# Substitutions in a minibinder against a thiol:disulfide interchange protein

The target is the thiol:disulfide interchange protein from Thioalkalivibrio.

Target sequence: MVKKPAFWLLALCAALLGATAGASGLPPANPALAEQVEALPEADLIIYSPAEVKHRVTVFTDVNCPFCRRLHTQMDDYLLFDIEIRYAAFPNINNALEQMHGVWCSEDRKSAMSKAKRNEIVKVEGCQSRAVDDQLDIALSNRFLGTPAIVTPRGRVLYGHVTAERLIEILELEAASQ

Starting minibinder sequence: QDFYDYFEENYDLDDPETKEFFEENKDKLEELAEKYGLPPDESAYFFYQFVKYGGKDIDEYEEFLEYFYDGQ

Backbone model:
Amino acid sequence: MVKKPAFWLLALCAALLGATAGASGLPPANPALAEQVEALPEADLIIYSPAEVKHRVTVFTDVNCPFCRRLHTQMDDYLLFDIEIRYAAFPNINNALEQMHGVWCSEDRKSAMSKAKRNEIVKVEGCQSRAVDDQLDIALSNRFLGTPAIVTPRGRVLYGHVTAERLIEILELEAASQ
Amino acid sequence: QDFYDYFEENYDLDDPETKEFFEENKDKLEELAEKYGLPPDESAYFFYQFVKYGGKDIDEYEEFLEYFYDGQ
Repeated sequence: MVKKPAFWLLALCAALLGATAGASGLPPANPALAEQVEALPEADLIIYSPAEVKHRVTVFTDVNCPFCRRLHTQMDDYLLFDIEIRYAAFPNINNALEQMHGVWCSEDRKSAMSKAKRNEIVKVEGCQSRAVDDQLDIALSNRFLGTPAIVTPRGRVLYGHVTAERLIEILELEAASQ
Repeated sequence: QDFYDYFEENYDLDDPETKEFFEENKDKLEELAEKYGLPPDESAYFFYQFVKYGGKDIDEYEEFLEYFYDGQ
């Protein structure tokens, strides 16, 4: 039985079929995922907002992922393009689960997020965040390939470090499509 | 630093089968890291993701990297 090659080979095949089916080559929209992500309480997210929000994405992040750390260092670029970055937890690397509970349990979650992404220890003894568990469940049930997983308003998923310039291009294309 | 040394130090998936896959494909893995400009920590992350989902074929690993860099 060849289930494992079919799993991520299907993701590769879907990307190739998407490119041949659509002129833009964007990952497919996923309304069910978009609804799941929109239903997440804002109080359960770590949100970086520009002065005027024109676009929103939810970034499923792992504090120990090097691409997630690179995205974080470029936060000002996303905000400059009026893109709100909403972090959701996807602890995917060893020990990230405990660290991310620490981040979500912290009084100042933005400060804790930045510390964790600088490879500083963040821990809150005896506290576990339901938000982390719920957000991880979304990532696992939707079979995200890794981190960062950037979820657009239409539920498209972009993986890895996507520059602010590329992200705004994708978001404008998505907004223009019907 | 060799990305497998980084992988061994930072990930909980070091087993004999994974090490054999690395050793059998070391030259190609290094070629791919150079192609995409991947430092050891980023190469180790992609390698981790690939083997975590049961990947064992170097050509599939190359396709995996192409998806992340060329497919979006």

All structures and changes in binding described here are computer predictions, with no laboratory measurement behind them.

## Binder helix 3 and the loop at position 11

The first candidate changes the binder's Glu42 to Tyr, in helix 3. Relative to the starting sequence, which is the working design at this point, the substitution makes for a poorer predicted binder. A flexible acid gives way to a bulky, neutral ring. Neither version settles into a reliable pose on the target, so the decline cannot be traced to a contact.

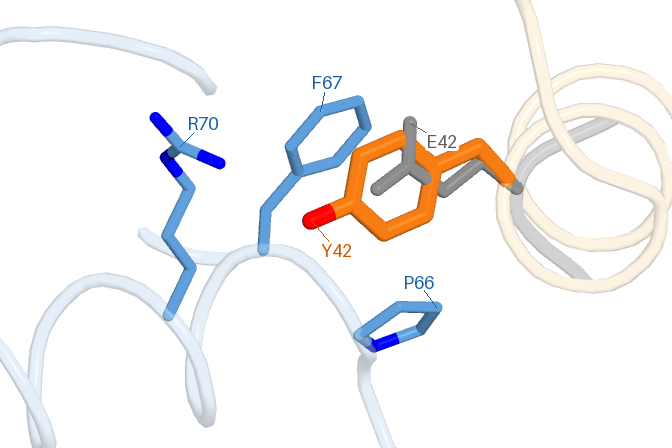
Glu42 to Tyr near the target's Pro66, Phe67 and Arg70, with the old side chain in gray, the new one in orange and target residues in blue. The close-ups each come from a single predicted structure, whose polar contacts are dashed; some don't hold up in repeat predictions, and the text doesn't count them.

Changing Tyr11 to Trp, in a binder loop, seems to hurt predicted binding. Tryptophan keeps the position aromatic but needs more room. The binder's placement is uncertain with either ring, so there is no telling whether size is the problem.

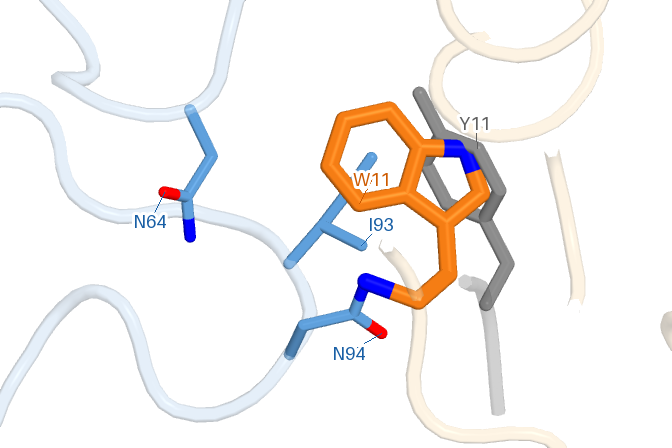
Tyr11 to Trp, shown with the target's Asn64, Ile93 and Asn94.

In the candidate combining Tyr11 to Phe with Glu42 to Asp, the binder's predicted hold on the target is weaker. Both substitutions are conservative: one removes a hydroxyl, and the other shortens an acid by one carbon. With two changes and no dependable pose, neither can be singled out.

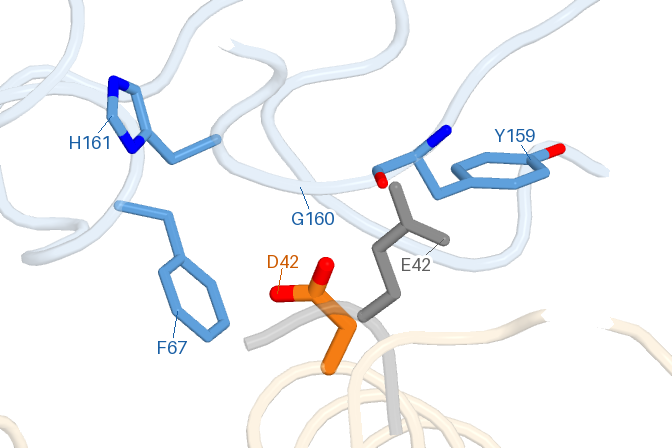
Glu42 to Asp beside the target's Phe67, Tyr159, Gly160 and His161, with the old binder laid onto the new pose.

Change Tyr45 to Met, in helix 3, and the binder ends up weaker in the prediction. Methionine is hydrophobic, but it offers neither tyrosine's flat face nor its hydrogen-bonding hydroxyl. The models are too uncertain to show whether either loss matters, and the working design keeps its tyrosine.

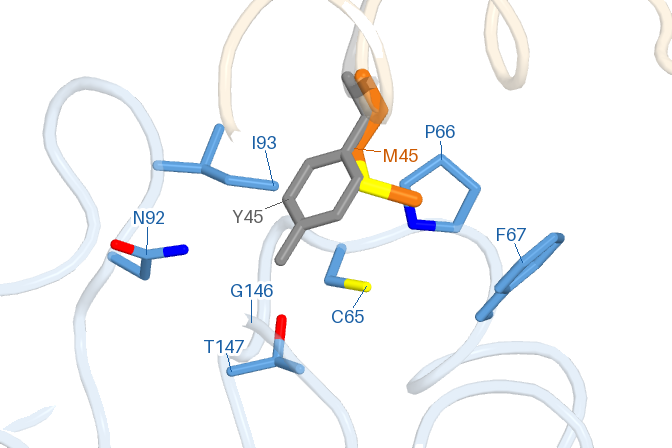
Tyr45 to Met, shown with target residues including Cys65, Phe67, Ile93 and Thr147.

## Binder helices 2 and 3

The next candidate pairs Glu30 to Lys, in helix 2, with Tyr53 to Asn, in helix 3. It is predicted to bind about as well as the working design. Lys30 finds no consistent partner on the target, and Asn53 only grazes the target's Phe7 and Trp8. Such marginal contact is in keeping with an unchanged result, and the pair is not carried forward.

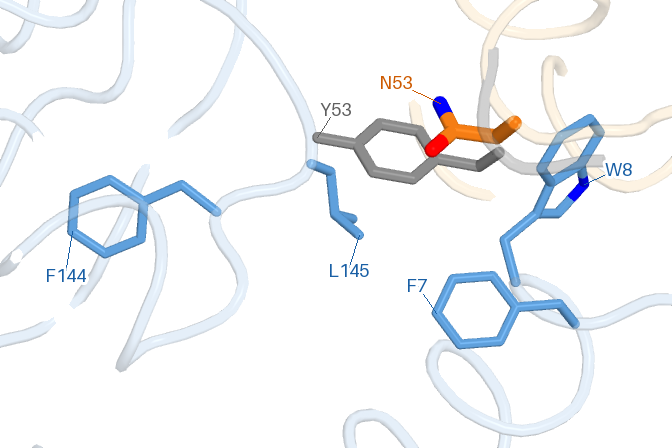
Tyr53 to Asn, shown with the target's Phe7, Trp8, Phe144 and Leu145.

Changing Glu24 to Lys, also in helix 2, seems not to matter for predicted binding. The substitution reverses a charge on a strongly acidic binder, but the pose is as unresolved afterward as before. The working design stays as it is.

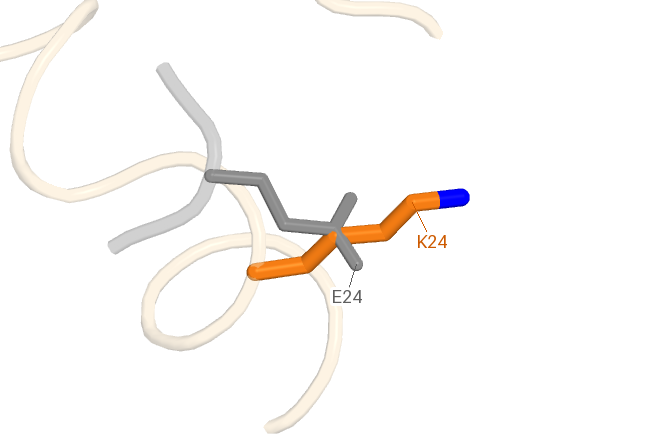
Glu24 to Lys, with no target residue close enough to be drawn.

With Phe50 changed to Asp, in helix 3, the modelled hold on the target is weaker. A large hydrophobic ring becomes a small charged group that is costly to bury and poorly suited to a helix. Either property could contribute, although there is no reliable complex in which to check.

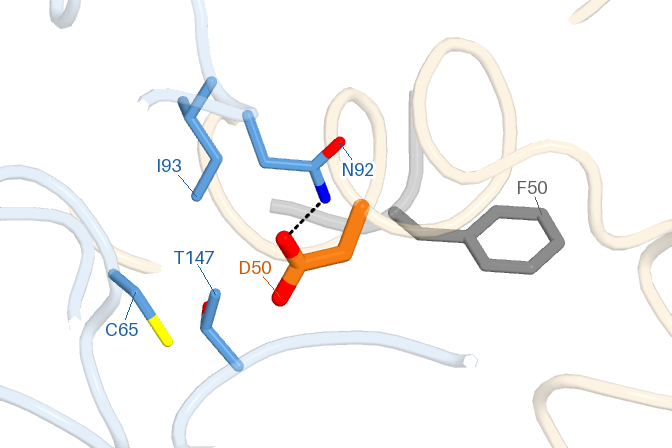
Phe50 to Asp near the target's Cys65, Asn92, Ile93 and Thr147, with the old binder laid onto the new pose.

Change Tyr53 to Asn on its own, and the binder is expected to bind much like the working design. This agrees with the earlier pair that contained it, and the substitution is again set aside. Because neither version has a settled pose, the result says little about what the tyrosine could do in a defined interface.

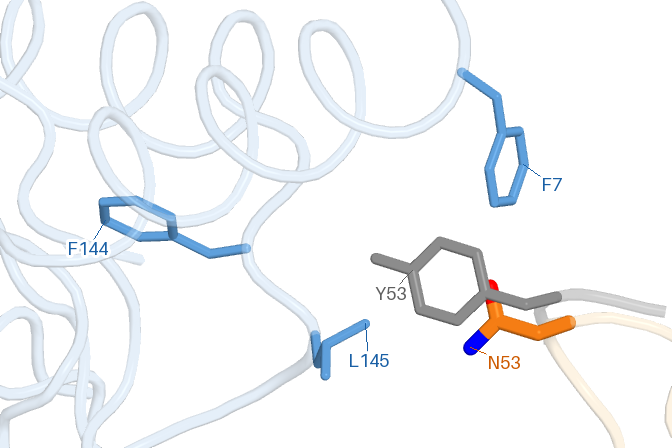
Tyr53 to Asn, shown with the target's Phe7, Phe144 and Leu145.

## Aromatic positions in and around helix 3

Combining Glu42 to Phe with Tyr67 to Leu, in binder helix 4, gives a poorer predicted binder than the working design. This is the second candidate to fare worse with a ring in place of the acid at position 42. The pattern is only suggestive, since the leucine comes with it and the binder's placement remains unclear.

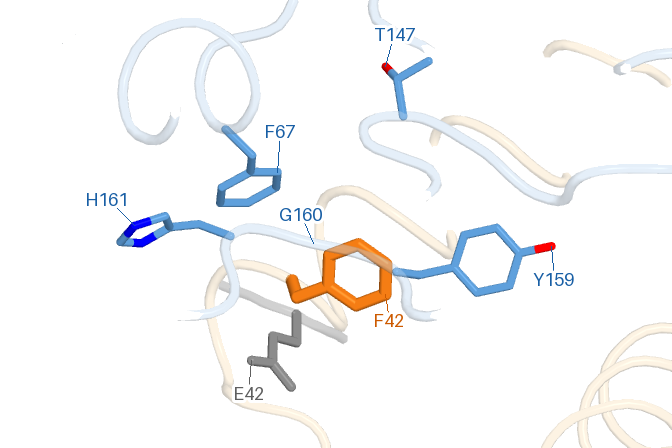
Glu42 to Phe beside the target's Phe67, Thr147, Tyr159 and His161, with the old binder laid onto the new pose.

Changing Phe46 to Tyr, in helix 3, appears to harm modelled binding. The only addition is a hydroxyl, a group that generally needs water or a hydrogen-bond partner. Whether it lacks one here cannot be judged from such uncertain structures.

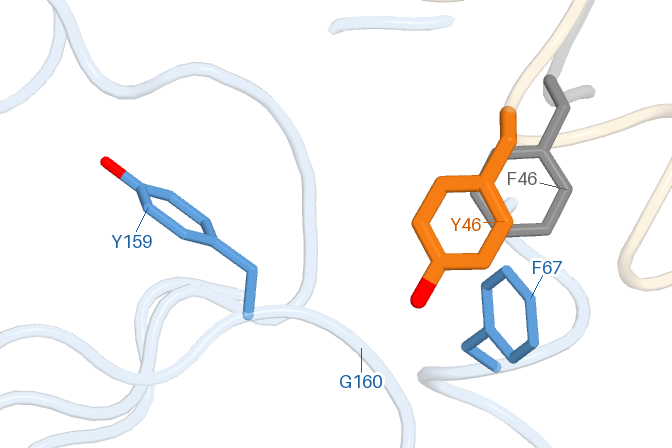
Phe46 to Tyr, shown with the target's Phe67, Tyr159 and Gly160.

In the candidate carrying Tyr11 to Arg and Tyr48 to Phe, the computed hold on the target is weaker. The loop trades a ring for a positive charge, while helix 3 loses a hydroxyl. No trustworthy pose emerges to separate the effects. All three candidates that replace Tyr11 have fared worse, though only the tryptophan was tested alone.

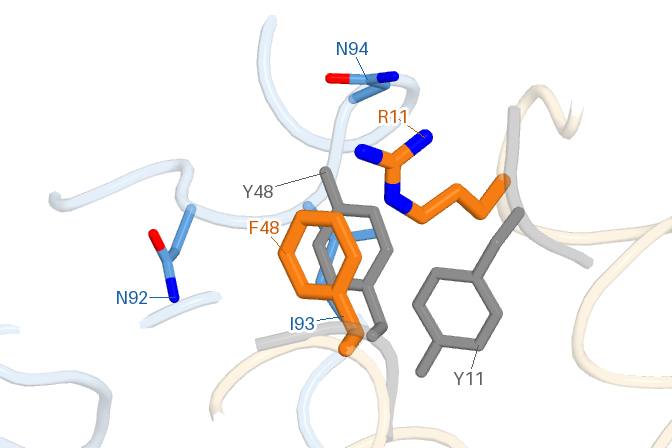
Tyr11 to Arg and Tyr48 to Phe, shown with the target's Asn92, Ile93 and Asn94.

Change Phe50 to Val, and the binder ends up far stronger in the prediction. This candidate becomes the working design, and it has a pose defined well enough for its contacts to be read.

Val50 itself makes no steady contact with the target, so the benefit is probably indirect. A smaller hydrophobic side chain may let the binder's helices pack differently, or remove bulk that hindered docking. Aspartate is also smaller than phenylalanine and fared worse, which suggests that the position needs nonpolar character as well as reduced size.

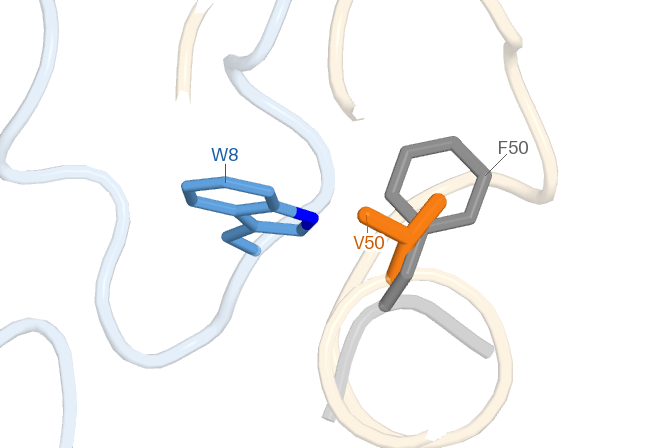
Phe50 to Val, shown with the target's Trp8.

## Helix 3 against the target's Phe67, Arg70 and Asn92

Relative to the new working design, changing Tyr45 to Asp together with Phe46 to Val makes for a poorer predicted binder. Before the substitutions, the binder's Tyr45 rests against the target's Cys65, Pro66, Phe67 and Ile93, and it hydrogen bonds to the backbone of the target's Thr147. The binder's Phe46 also leans on the target's Phe67.

Neither Asp45 nor Val46 keeps a steady contact, and the binder adopts a different pose. The likely explanation is that this largely hydrophobic patch needs broad rings to cover it, which a short acid and a small branched side chain cannot do. The loss cannot be divided between the two substitutions, and both rings are retained.

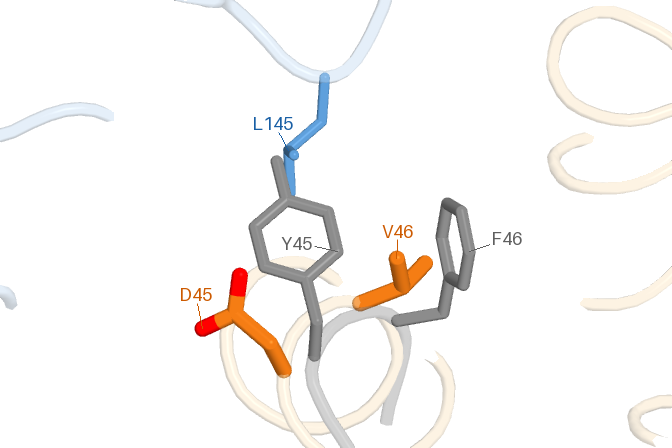
Tyr45 to Asp and Phe46 to Val, shown with the target's Leu145 and with the old binder laid onto the new pose.

Making Glu42 to Asp and Gln49 to Met together seems to help predicted binding, and both enter the working design. Like the glutamate before it, Asp42 lies against the target's Phe67 and forms a salt bridge with its Arg70, so the shorter acid still reaches its partner. Gln49 gives up a hydrogen bond to the target's Asn92, while Met49 only brushes the target's Asn92, Leu145 and Gly146. Elsewhere, the backbone of the binder's Gln72 gains a hydrogen bond to the target's Arg166.

The gain might come from a small adjustment in fit or from the less polar side chain at position 49, but neither substitution is isolated. Asp42 also appeared in a weaker candidate, alongside Phe11 and before Val50 was present, so it cannot be assumed to help by itself.

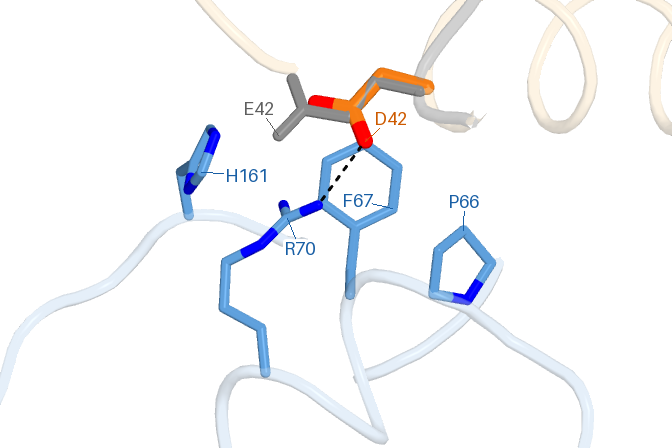
Glu42 to Asp, shown with the target's Pro66, Phe67, Arg70 and His161.

With Tyr53 changed to Asn in this working design, the predicted hold on the target is much weaker. The tyrosine packs against the target's Asn92 and hydrogen bonds to that residue's backbone. The shorter asparagine loses both interactions and makes only glancing contact with the target's Leu145. The pose shifts, and new hydrogen bonds from the binder's Tyr45 to the target's Thr147 and from its Lys52 to the target's Asn92 do not compensate.

The same substitution made little difference in the starting sequence, presumably because there was no settled interface to disrupt. A position that tolerates change in one design can be critical in a close relative.

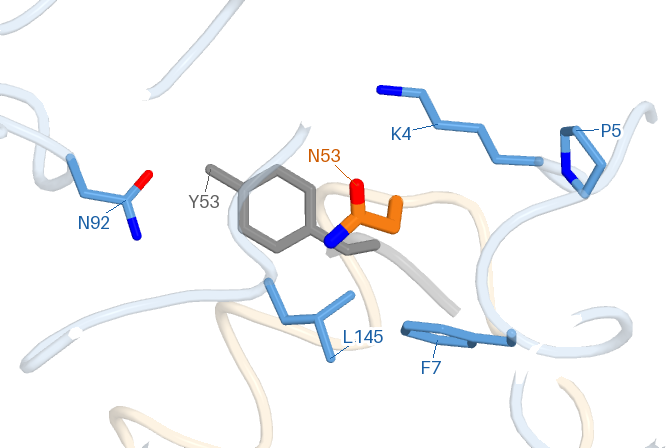
Tyr53 to Asn, shown with the target's Lys4, Pro5, Phe7, Asn92 and Leu145.

Change Tyr53 to Met instead, and the binder again ends up far weaker in the prediction. Methionine is longer and more hydrophobic than asparagine, yet it scarcely reaches the target's Asn92, and the hydrogen bond to the backbone is gone. Together the two replacements suggest that this site needs what tyrosine combines: a rigid ring for packing, with a hydroxyl at its far end. Tyr53 stays.

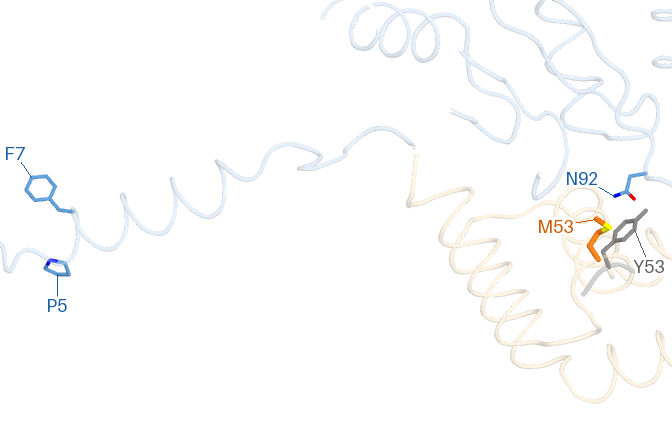
Tyr53 to Met, shown with the target's Pro5, Phe7 and Asn92.

## Helix 4 against the target's Leu145 and Tyr159

Relative to the working design, changing the binder's Tyr67 to Val gives a better predicted binder, and the substitution is kept. Both side chains pack against the target's Leu145 and Tyr159, so the contacts alone do not explain the gain. A compact nonpolar group may simply fit this surface with less crowding. Leucine here was part of a weaker candidate, but it came with Phe42 in a binder lacking a defined pose, so the two results are not directly comparable.

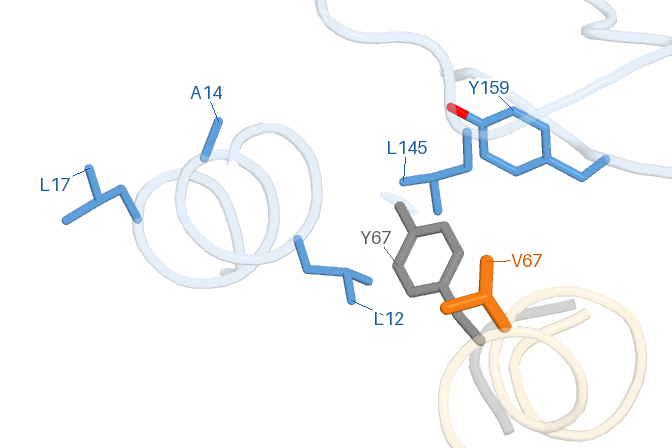
Tyr67 to Val, shown with the target's Leu12, Ala14, Leu17, Leu145 and Tyr159.

## The assembled interface

The best design overall carries Glu42 to Asp, Gln49 to Met, Phe50 to Val and Tyr67 to Val. It is predicted to bind far better than the starting sequence, and its interface is modelled with confidence.

Final sequence: QDFYDYFEENYDLDDPETKEFFEENKDKLEELAEKYGLPPDDSAYFFYMVVKYGGKDIDEYEEFLEVFYDGQ

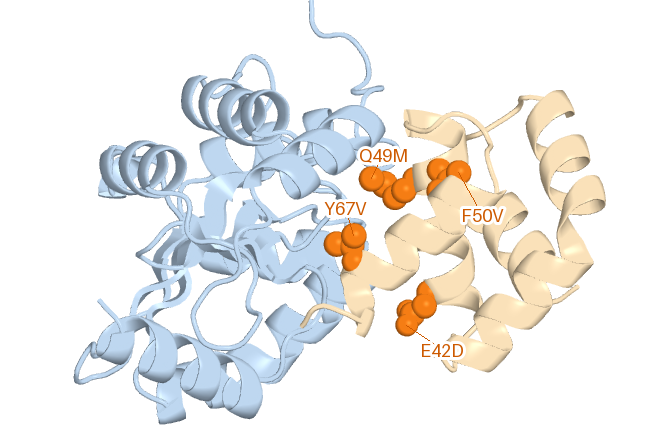
The whole final complex, with the target in pale blue, the binder in pale orange and the side chains that differ from the start as orange spheres.

## What the target asks of a binder

The predictions favor an aromatic center on binder helix 3. Tyr45 covers the target's Cys65, Pro66, Phe67 and Ile93 and hydrogen bonds to the backbone of Thr147, while the binder's Phe46 adds packing on that same Phe67. Beside them, acids at binder positions 41 and 42 pair with the target's Arg70.

Around the target's loop from Asn92 to Asn94, the models favor tyrosines that can both pack and hydrogen bond to the backbone. The binder's Tyr48 bonds to Asn92 and Asn94 and packs on Ile93. Its Tyr53, the position with the clearest evidence, bonds to Asn92 and packs on that residue, Lys4 and Trp8. The binder's Met49 also rests on Asn92 and its Tyr11 on Ile93, while the backbones of its Asn10 and Asp12 bond to Asn94.

On helix 4, the predictions favor nonpolar side chains, with a compact one at position 67. The binder's Phe64, Val67 and Phe68 together cover the target's Leu145, Tyr159, Gly160 and Phe67. At the edges, the binder's Glu60 lies against the target's Trp8, and its Gln72 meets Leu158, Tyr159 and Arg166. Of these binder positions only 67 was varied, so the others rest on the modelled structure alone.

Finally, the predictions favor a small hydrophobic residue at binder position 50, even though it has no steady target contact. They argue against phenylalanine or aspartate there, against replacing Tyr53, and against removing the rings at 45 and 46 together. More tentatively, since the evidence comes from designs without a reliable pose, they disfavor a ring at 42, methionine at 45, a hydroxyl on Phe46 and replacement of Tyr11.